Client: The target is an importin N-terminal domain-containing protein from Pentapetalae.

Target sequence: MAEVTLIAHLLNQTLSPDAAAVRAATDELDRLSPTPHFPFHLLSISTGGENQGQKIAAATYLKNHTRRNVDSSGATPSNVSKEFKDQLMQALLQVEFPVLKILVEVFRVVAAADFVKQSLWPDLVPNLQSAIQNSHLINDPFSIF

Starting binder: MIRRIRDRFSVRIFILVSSVFELYRDARHDGDHDDDDDDDLEDFIRFLFRFIRRFFRRIRRDY

A model of the two together, with the target as the first chain:
Amino acid sequence: MAEVTLIAHLLNQTLSPDAAAVRAATDELDRLSPTPHFPFHLLSISTGGENQGQKIAAATYLKNHTRRNVDSSGATPSNVSKEFKDQLMQALLQVEFPVLKILVEVFRVVAAADFVKQSLWPDLVPNLQSAIQNSHLINDPFSIF
Amino acid sequence: MIRRIRDRFSVRIFILVSSVFELYRDARHDGDHDDDDDDDLEDFIRFLFRFIRRFFRRIRRDY
Repeated sequence: MAEVTLIAHLLNQTLSPDAAAVRAATDELDRLSPTPHFPFHLLSISTGGENQGQKIAAATYLKNHTRRNVDSSGATPSNVSKEFKDQLMQALLQVEFPVLKILVEVFRVVAAADFVKQSLWPDLVPNLQSAIQNSHLINDPFSIF
Repeated sequence: MIRRIRDRFSVRIFILVSSVFELYRDARHDGDHDDDDDDDLEDFIRFLFRFIRRFFRRIRRDY
């Protein structure tokens, strides 16, 4: 079973009404959480998951994982990769609003640590500029009206 | 009010820009920022806010 498929299955189990199944799935997710690709898998499921509940569960776990592992005060050097920041930005521009509300908290934690307190996110401002430009190029606002 | 794909995209951008601005303002209270970099960032954030506000005014006018 691919690691992302296992994580998606465990996230589904965290939505179960069976408290023992929820506890077991949460424990297994916690065991997997130190792996290098774990936050990428959660982000992938947040955008392309099977259903809204799974997407929300993935985003929620990613938010909690990020808060535990990223010091927003900047006292500890961040280990958040450029690749994660790039994928997070793409996800923020495409996910449904209930998922977006949660991923904004991930964005705020990473931005506080790596953009505001440190100069570790040089692409943040260019990425926001590109997103504004793409909204004009992909969907001409004047042609819609 | 009829929602449009563009309106949802603009709300996303506004939320992200607002979040960065709030984080920047909170950091000024802590005094943990480089003054030279802060000036350039502050100017850019103000530019993005003006752009987003103009975009929202255009949408409102059309409704």

Consultant: All effects on binding are estimated from modeled structures, and none has been tested experimentally.

Client: What does I13→V + L16→H + L48→Y do to the binder?

Consultant: It brings a large predicted loss. On the binder's first helix, I13 originally rests against target A131 and I132, and L16 against target L92, F107 and L128. L48, on the second helix, has no lasting contact. The candidate has no reliable placement, possibly because polar histidine suits that hydrophobic patch poorly.

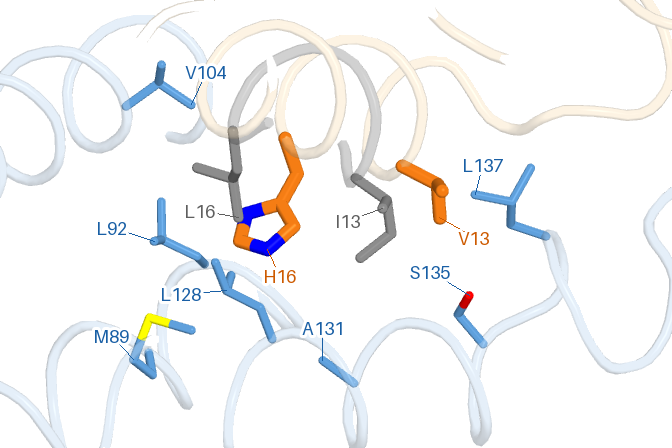
L16→H and I13→V near target L92, L128 and A131, with old side chains gray, new ones orange and target residues blue. These views use one predicted model apiece and draw its polar contacts as dashes; the text goes by what most predictions agree on, which may be fewer bonds.

Client: Back on the starting design, what about V20→H + D32→N?

Consultant: This candidate scores far below the start. Binder V20 lies against the target's aromatic F107 and F115, while D32, in a loop, only grazes target K117. The new binding position is uncertain, but a larger, more polar residue at 20 is the likelier culprit.

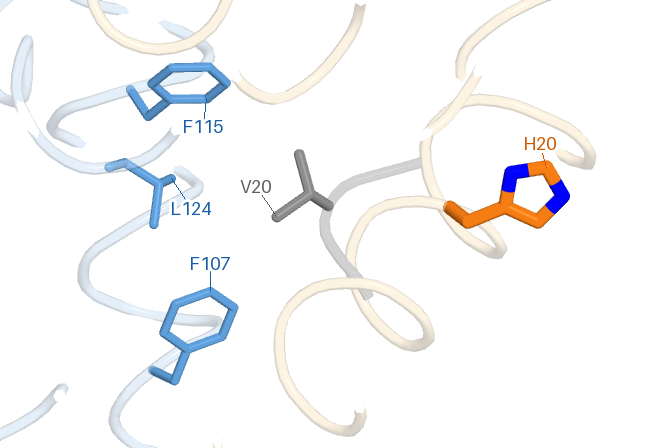
V20→H, overlaid on the earlier pose, with target F107, F115 and L124.

Client: And F44→I + F51→E, on the second helix?

Consultant: Predicted affinity is essentially unchanged, so the start stays. Binder position 44 still touches target V125, and 51 still touches target I132. The binder shifts, bringing its I52 against target I132 too, which may compensate for the missing rings.

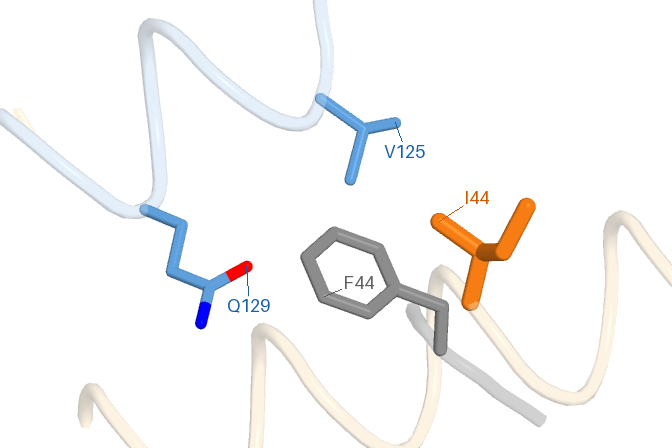
F44→I beside target V125 and Q129.

Client: How does I13→Y + F51→A fare?

Consultant: It is a poorer predicted binder. Both original residues touch target I132, and the candidate has no dependable pose. Tyrosine may crowd the space by target A131 while alanine removes hydrophobic surface, but their effects cannot be separated.

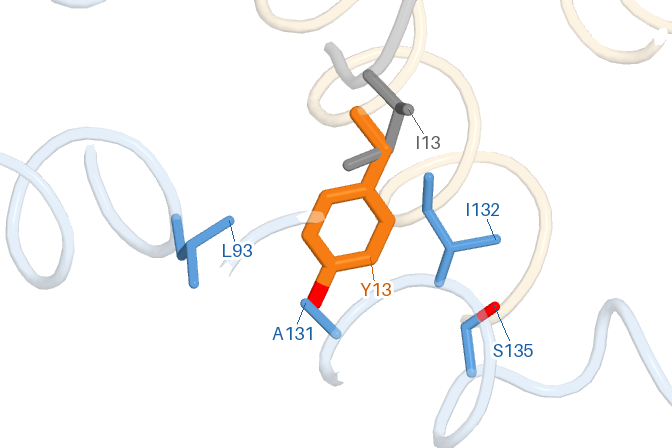
I13→Y with target L93, A131, I132 and S135.

Client: What happens with L23→R + A27→T?

Consultant: Predicted affinity decreases sharply. Binder L23 nestles against target R108, A111 and A112, while A27 skims target V116 and K117. No clear binding mode remains. Arginine at 23 would put a positive charge beside the target's R108, a plausible source of repulsion.

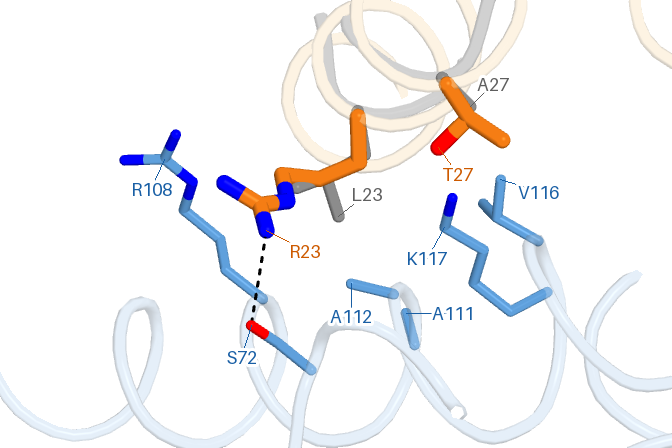
L23→R and A27→T near target R108, A111, A112, V116 and K117.

Client: What about R4→Y + R12→F + L41→A?

Consultant: That gives a large predicted loss, with no trustworthy pose. The binder's loop residue R4 has no stable partner, and L41 touches target F115. Binder R12 hydrogen-bonds to the backbone of target L92 and V95 and lies against L93 and L100. A phenylalanine side chain cannot make those bonds, which may contribute.

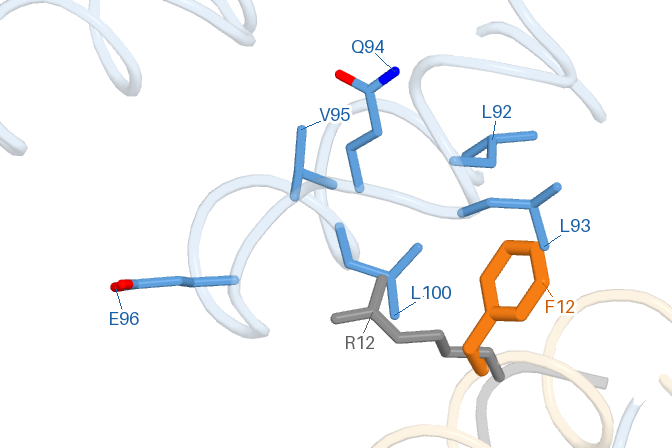
R12→F with target L92, L93, V95 and L100.

Client: How about R6→L + I13→E + L23→H?

Consultant: It scores far below the start. Binder R6 originally touches target P141, while I13 and L23 cover largely nonpolar surfaces. The new contacts are unresolved, though burying glutamate at 13 or histidine at 23 could cost favorable interactions with water.

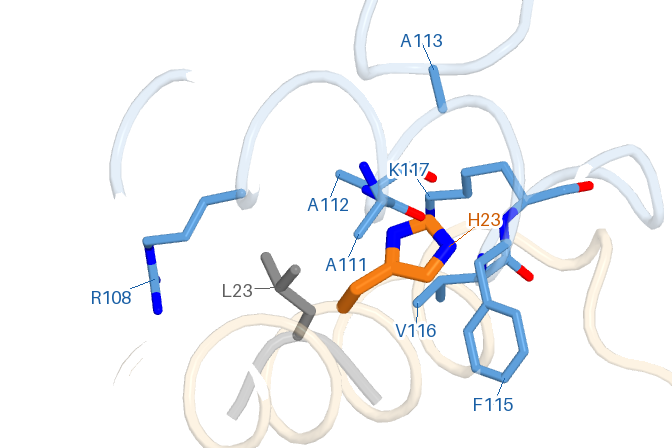
L23→H, placed on the earlier pose, near target R108, A111 and A112.

Client: And I5→S + R12→F + F44→Y?

Consultant: This is a much poorer predicted binder, without a settled position. Binder I5 has no regular contact to lose, and F44, against target V125, has already tolerated isoleucine in one combination. That points tentatively to the loss of R12's hydrogen bonds.

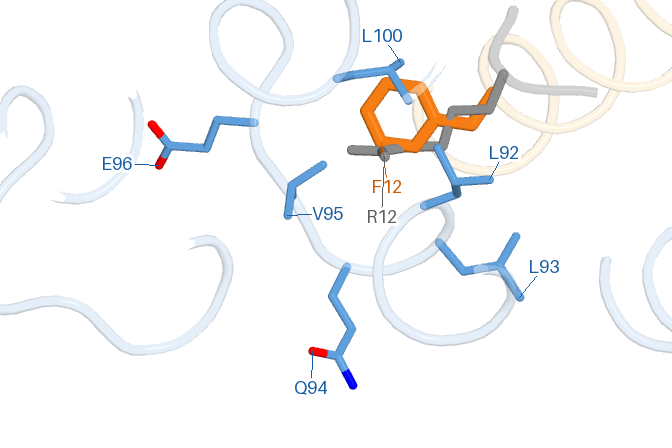
R12→F beside the target stretch from L92 to E96.

Client: What comes of I15→L + L23→H + R58→Y?

Consultant: A large predicted loss follows. In the start, binder I15 meets target V104 and R58 brushes target H136; the candidate cannot be placed reliably. Every replacement of L23 so far accompanies a loss, suggesting that leucine fits the target's A111 and A112 well, although none changes it alone.

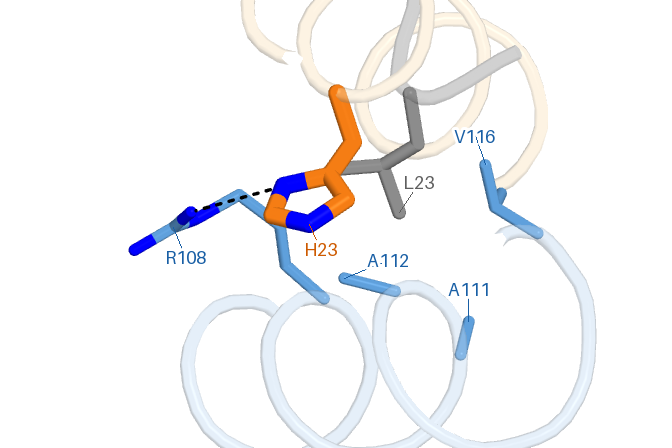
L23→H with target R108, A111, A112 and V116.

Client: What does R12→K + L16→Q do?

Consultant: Predicted affinity decreases greatly, and the pose becomes uncertain. Lysine keeps the charge at binder position 12 but lacks arginine's broad array of hydrogen-bond donors. Glutamine brings a polar amide to where leucine meets target L92, F107 and L128. Either could be responsible.

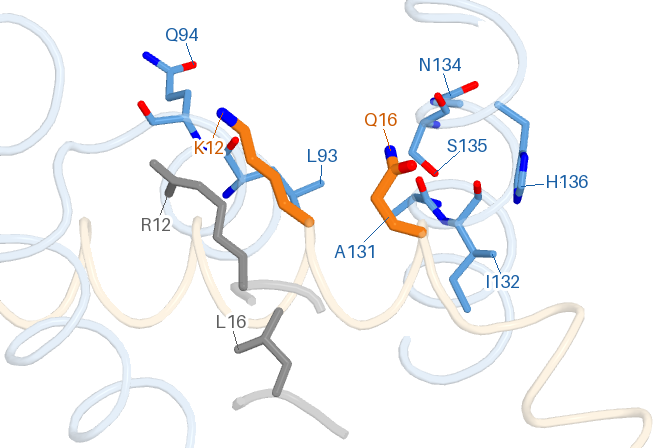
L16→Q and R12→K, overlaid on the earlier pose, with target L93, Q94, I132 and S135.

Client: And R58→K + D62→N?

Consultant: It scores about level with the start, which remains the best design so far. Binder position 58 loses its faint contact with target H136, and 62 has no consistent contact before or after. This end of the second helix seems to contribute little.

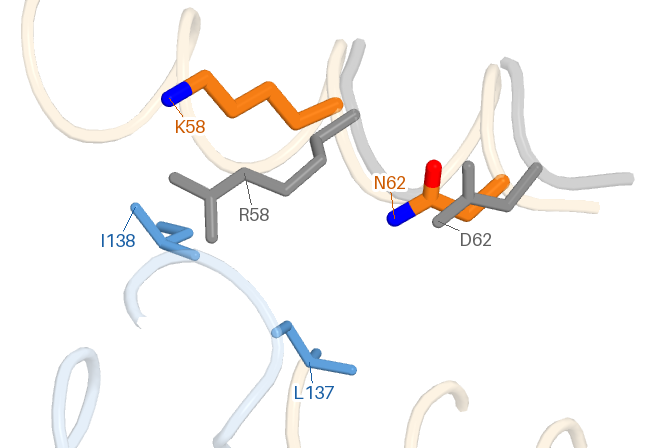
R58→K and D62→N near target L137 and I138, with the old binder overlaid on the new pose.

Client: How does R6→Q + S10→L compare?

Consultant: It gives a predicted gain and becomes the best design so far. Binder position 6 trades contact with target P141 for a light touch on I138, while 10 has no steady partner in either version. The binder shifts, its Y24 reaching target V116 and its I13 leaving target A131. The mutated residues' own contacts do not explain the gain.

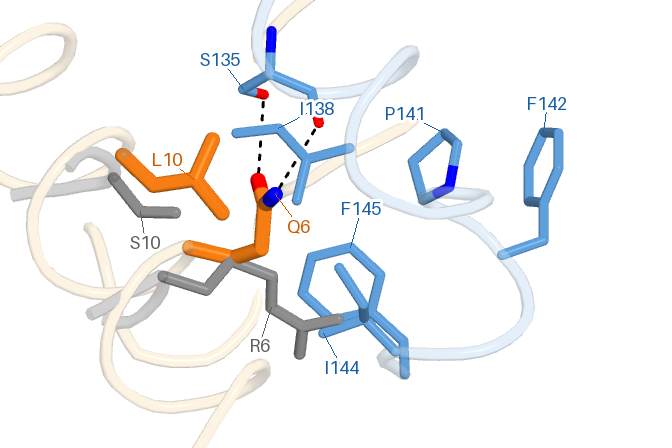
R6→Q and S10→L with target S135, I138 and P141.

Client: Building on that, what about E22→K + Y24→R + F47→M?

Consultant: Predicted affinity decreases. Binder E22 forms a salt bridge with target R108, which the like-charged lysine hardly touches. Arginine at 24 loosens contact with target F115 and V116. Binder F47 now lies across target V125, L128, Q129 and I132, and methionine holds none of them. Any of these losses could matter, even though binder L48 picks up target I132.

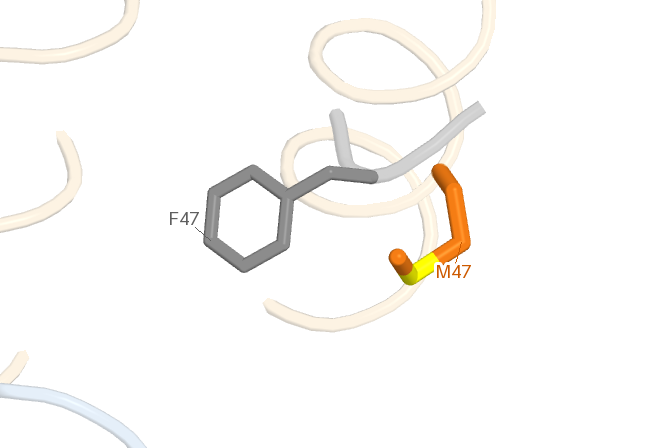
F47→M, with the old binder overlaid on the new pose and no target residue near enough to draw.

Client: What happens with A27→E + L48→A + I52→V?

Consultant: This is a better predicted binder, and all three mutations carry forward. Where binder A27 only grazes target V116, glutamate reaches V116 and K117 and forms a salt bridge with the lysine. Positions 48 and 52 have no persistent contacts before or after, so the charge pair is the likeliest explanation, though it is not isolated.

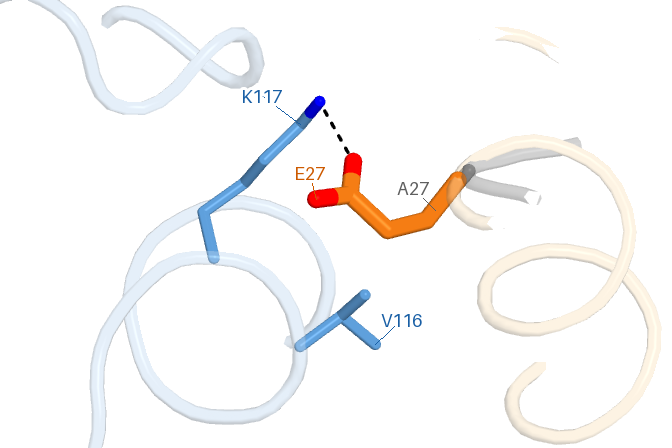
A27→E beside target V116 and K117.

Client: And V20→T + L41→K on top of those?

Consultant: Predicted affinity increases, making this the best design so far. Binder L41 has no stable contact by this stage, whereas lysine lies along target F115 and V116 and hydrogen-bonds to S119 and the F115 backbone. Its long carbon chain and polar tip seem suited to this mixed surface. Threonine, similar in size to valine, keeps target F115 but lets go of F107. Binder S19 also leaves F107, while L16 gains target L128. Neither mutation can take sole credit.

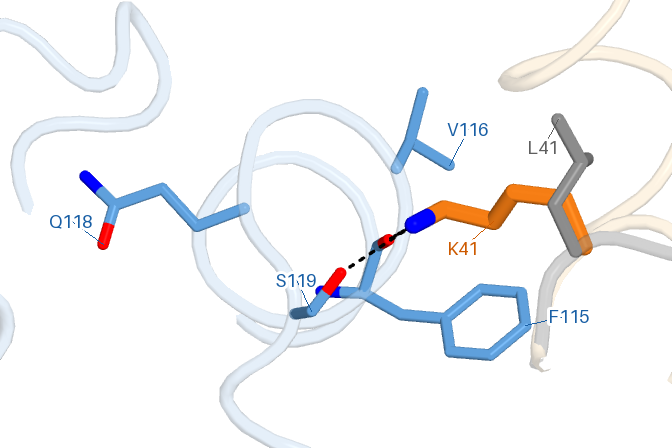
L41→K with target F115, V116, Q118 and S119.

Client: From there, what does F9→A + R12→N do?

Consultant: It scores far below the best design so far. Binder F9 spans target L93, A131, S135 and L137, whereas alanine scarcely reaches L93. Asparagine keeps the backbone hydrogen bonds but loses target L93. Despite new contacts from binder R8 and I13, its Q6, I15 and S19 each lose one, suggesting a looser first helix.

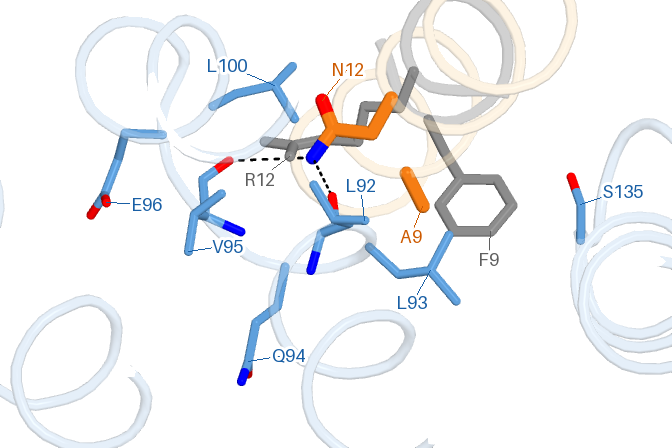
R12→N and F9→A near target L92, L93, V95 and S135.

Client: What about I5→R + R12→N?

Consultant: The predicted loss is again large. Binder position 5 has no steady contact either way, which casts suspicion on R12→N. The backbone bonds survive, but position 12 leaves target L93, and binder I15 and K41 lose their packing against target V104 and F115, respectively. Arginine's length and shape may matter alongside its hydrogen bonds.

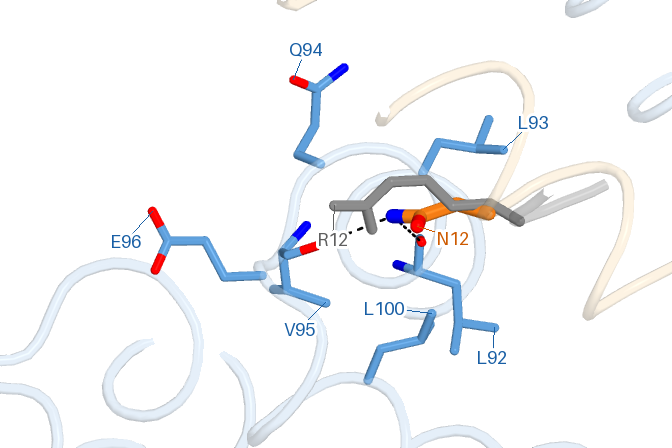
R12→N with target L92, L93, V95 and L100.

Client: How does F9→A + F44→D fare?

Consultant: It is a much poorer predicted binder. Alanine retains only a faint touch on target S135, and aspartate keeps target V125 but loses F115. The binder shifts, gaining contacts through I13, V17 and V52 while shedding others through D40, K41 and F47. The new contacts apparently cannot replace two aromatic rings.

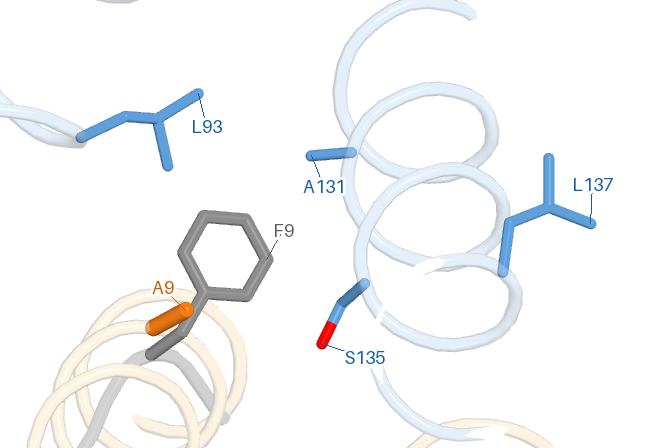
F9→A with target L93, A131, S135 and L137.

Client: Which design is best overall?

Consultant: The one carrying R6→Q + S10→L + V20→T + A27→E + L41→K + L48→A + I52→V. It shows a large predicted gain over the start, with a confidently modeled interface in which binder Q6 and L10 both touch target L137.

Final binder: MIRRIQDRFLVRIFILVSSTFELYRDERHDGDHDDDDDDDKEDFIRFAFRFVRRFFRRIRRDY

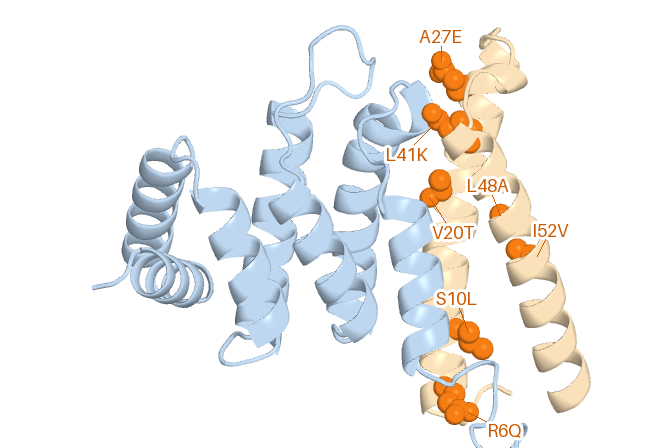
The final complex, with the target pale blue, the binder pale orange and side chains that differ from the start as orange spheres.

Client: So what does this target want from a binder?

Consultant: The predictions favor a hydrophobic face with well-matched polar residues around it. On the binder's first helix, that means aromatic F9, aliphatic I13, L16 and L23, and a compact residue at 20 against target F115. On the second, F44 and F47 cover the target around V125, though 44 and 51 tolerate one paired replacement.

Among polar contacts, they favor arginine at 12 for the backbone of target L92 and V95, glutamates at 22 and 27 for target R108 and K117, and lysine at 41 for target F115 and S119. They disfavor shrinking F9, replacing R12, putting polar or charged groups at 13, 16 or 23, histidine at 20, and positive charge facing target R108. Because every candidate combines mutations, each of these preferences remains an inference.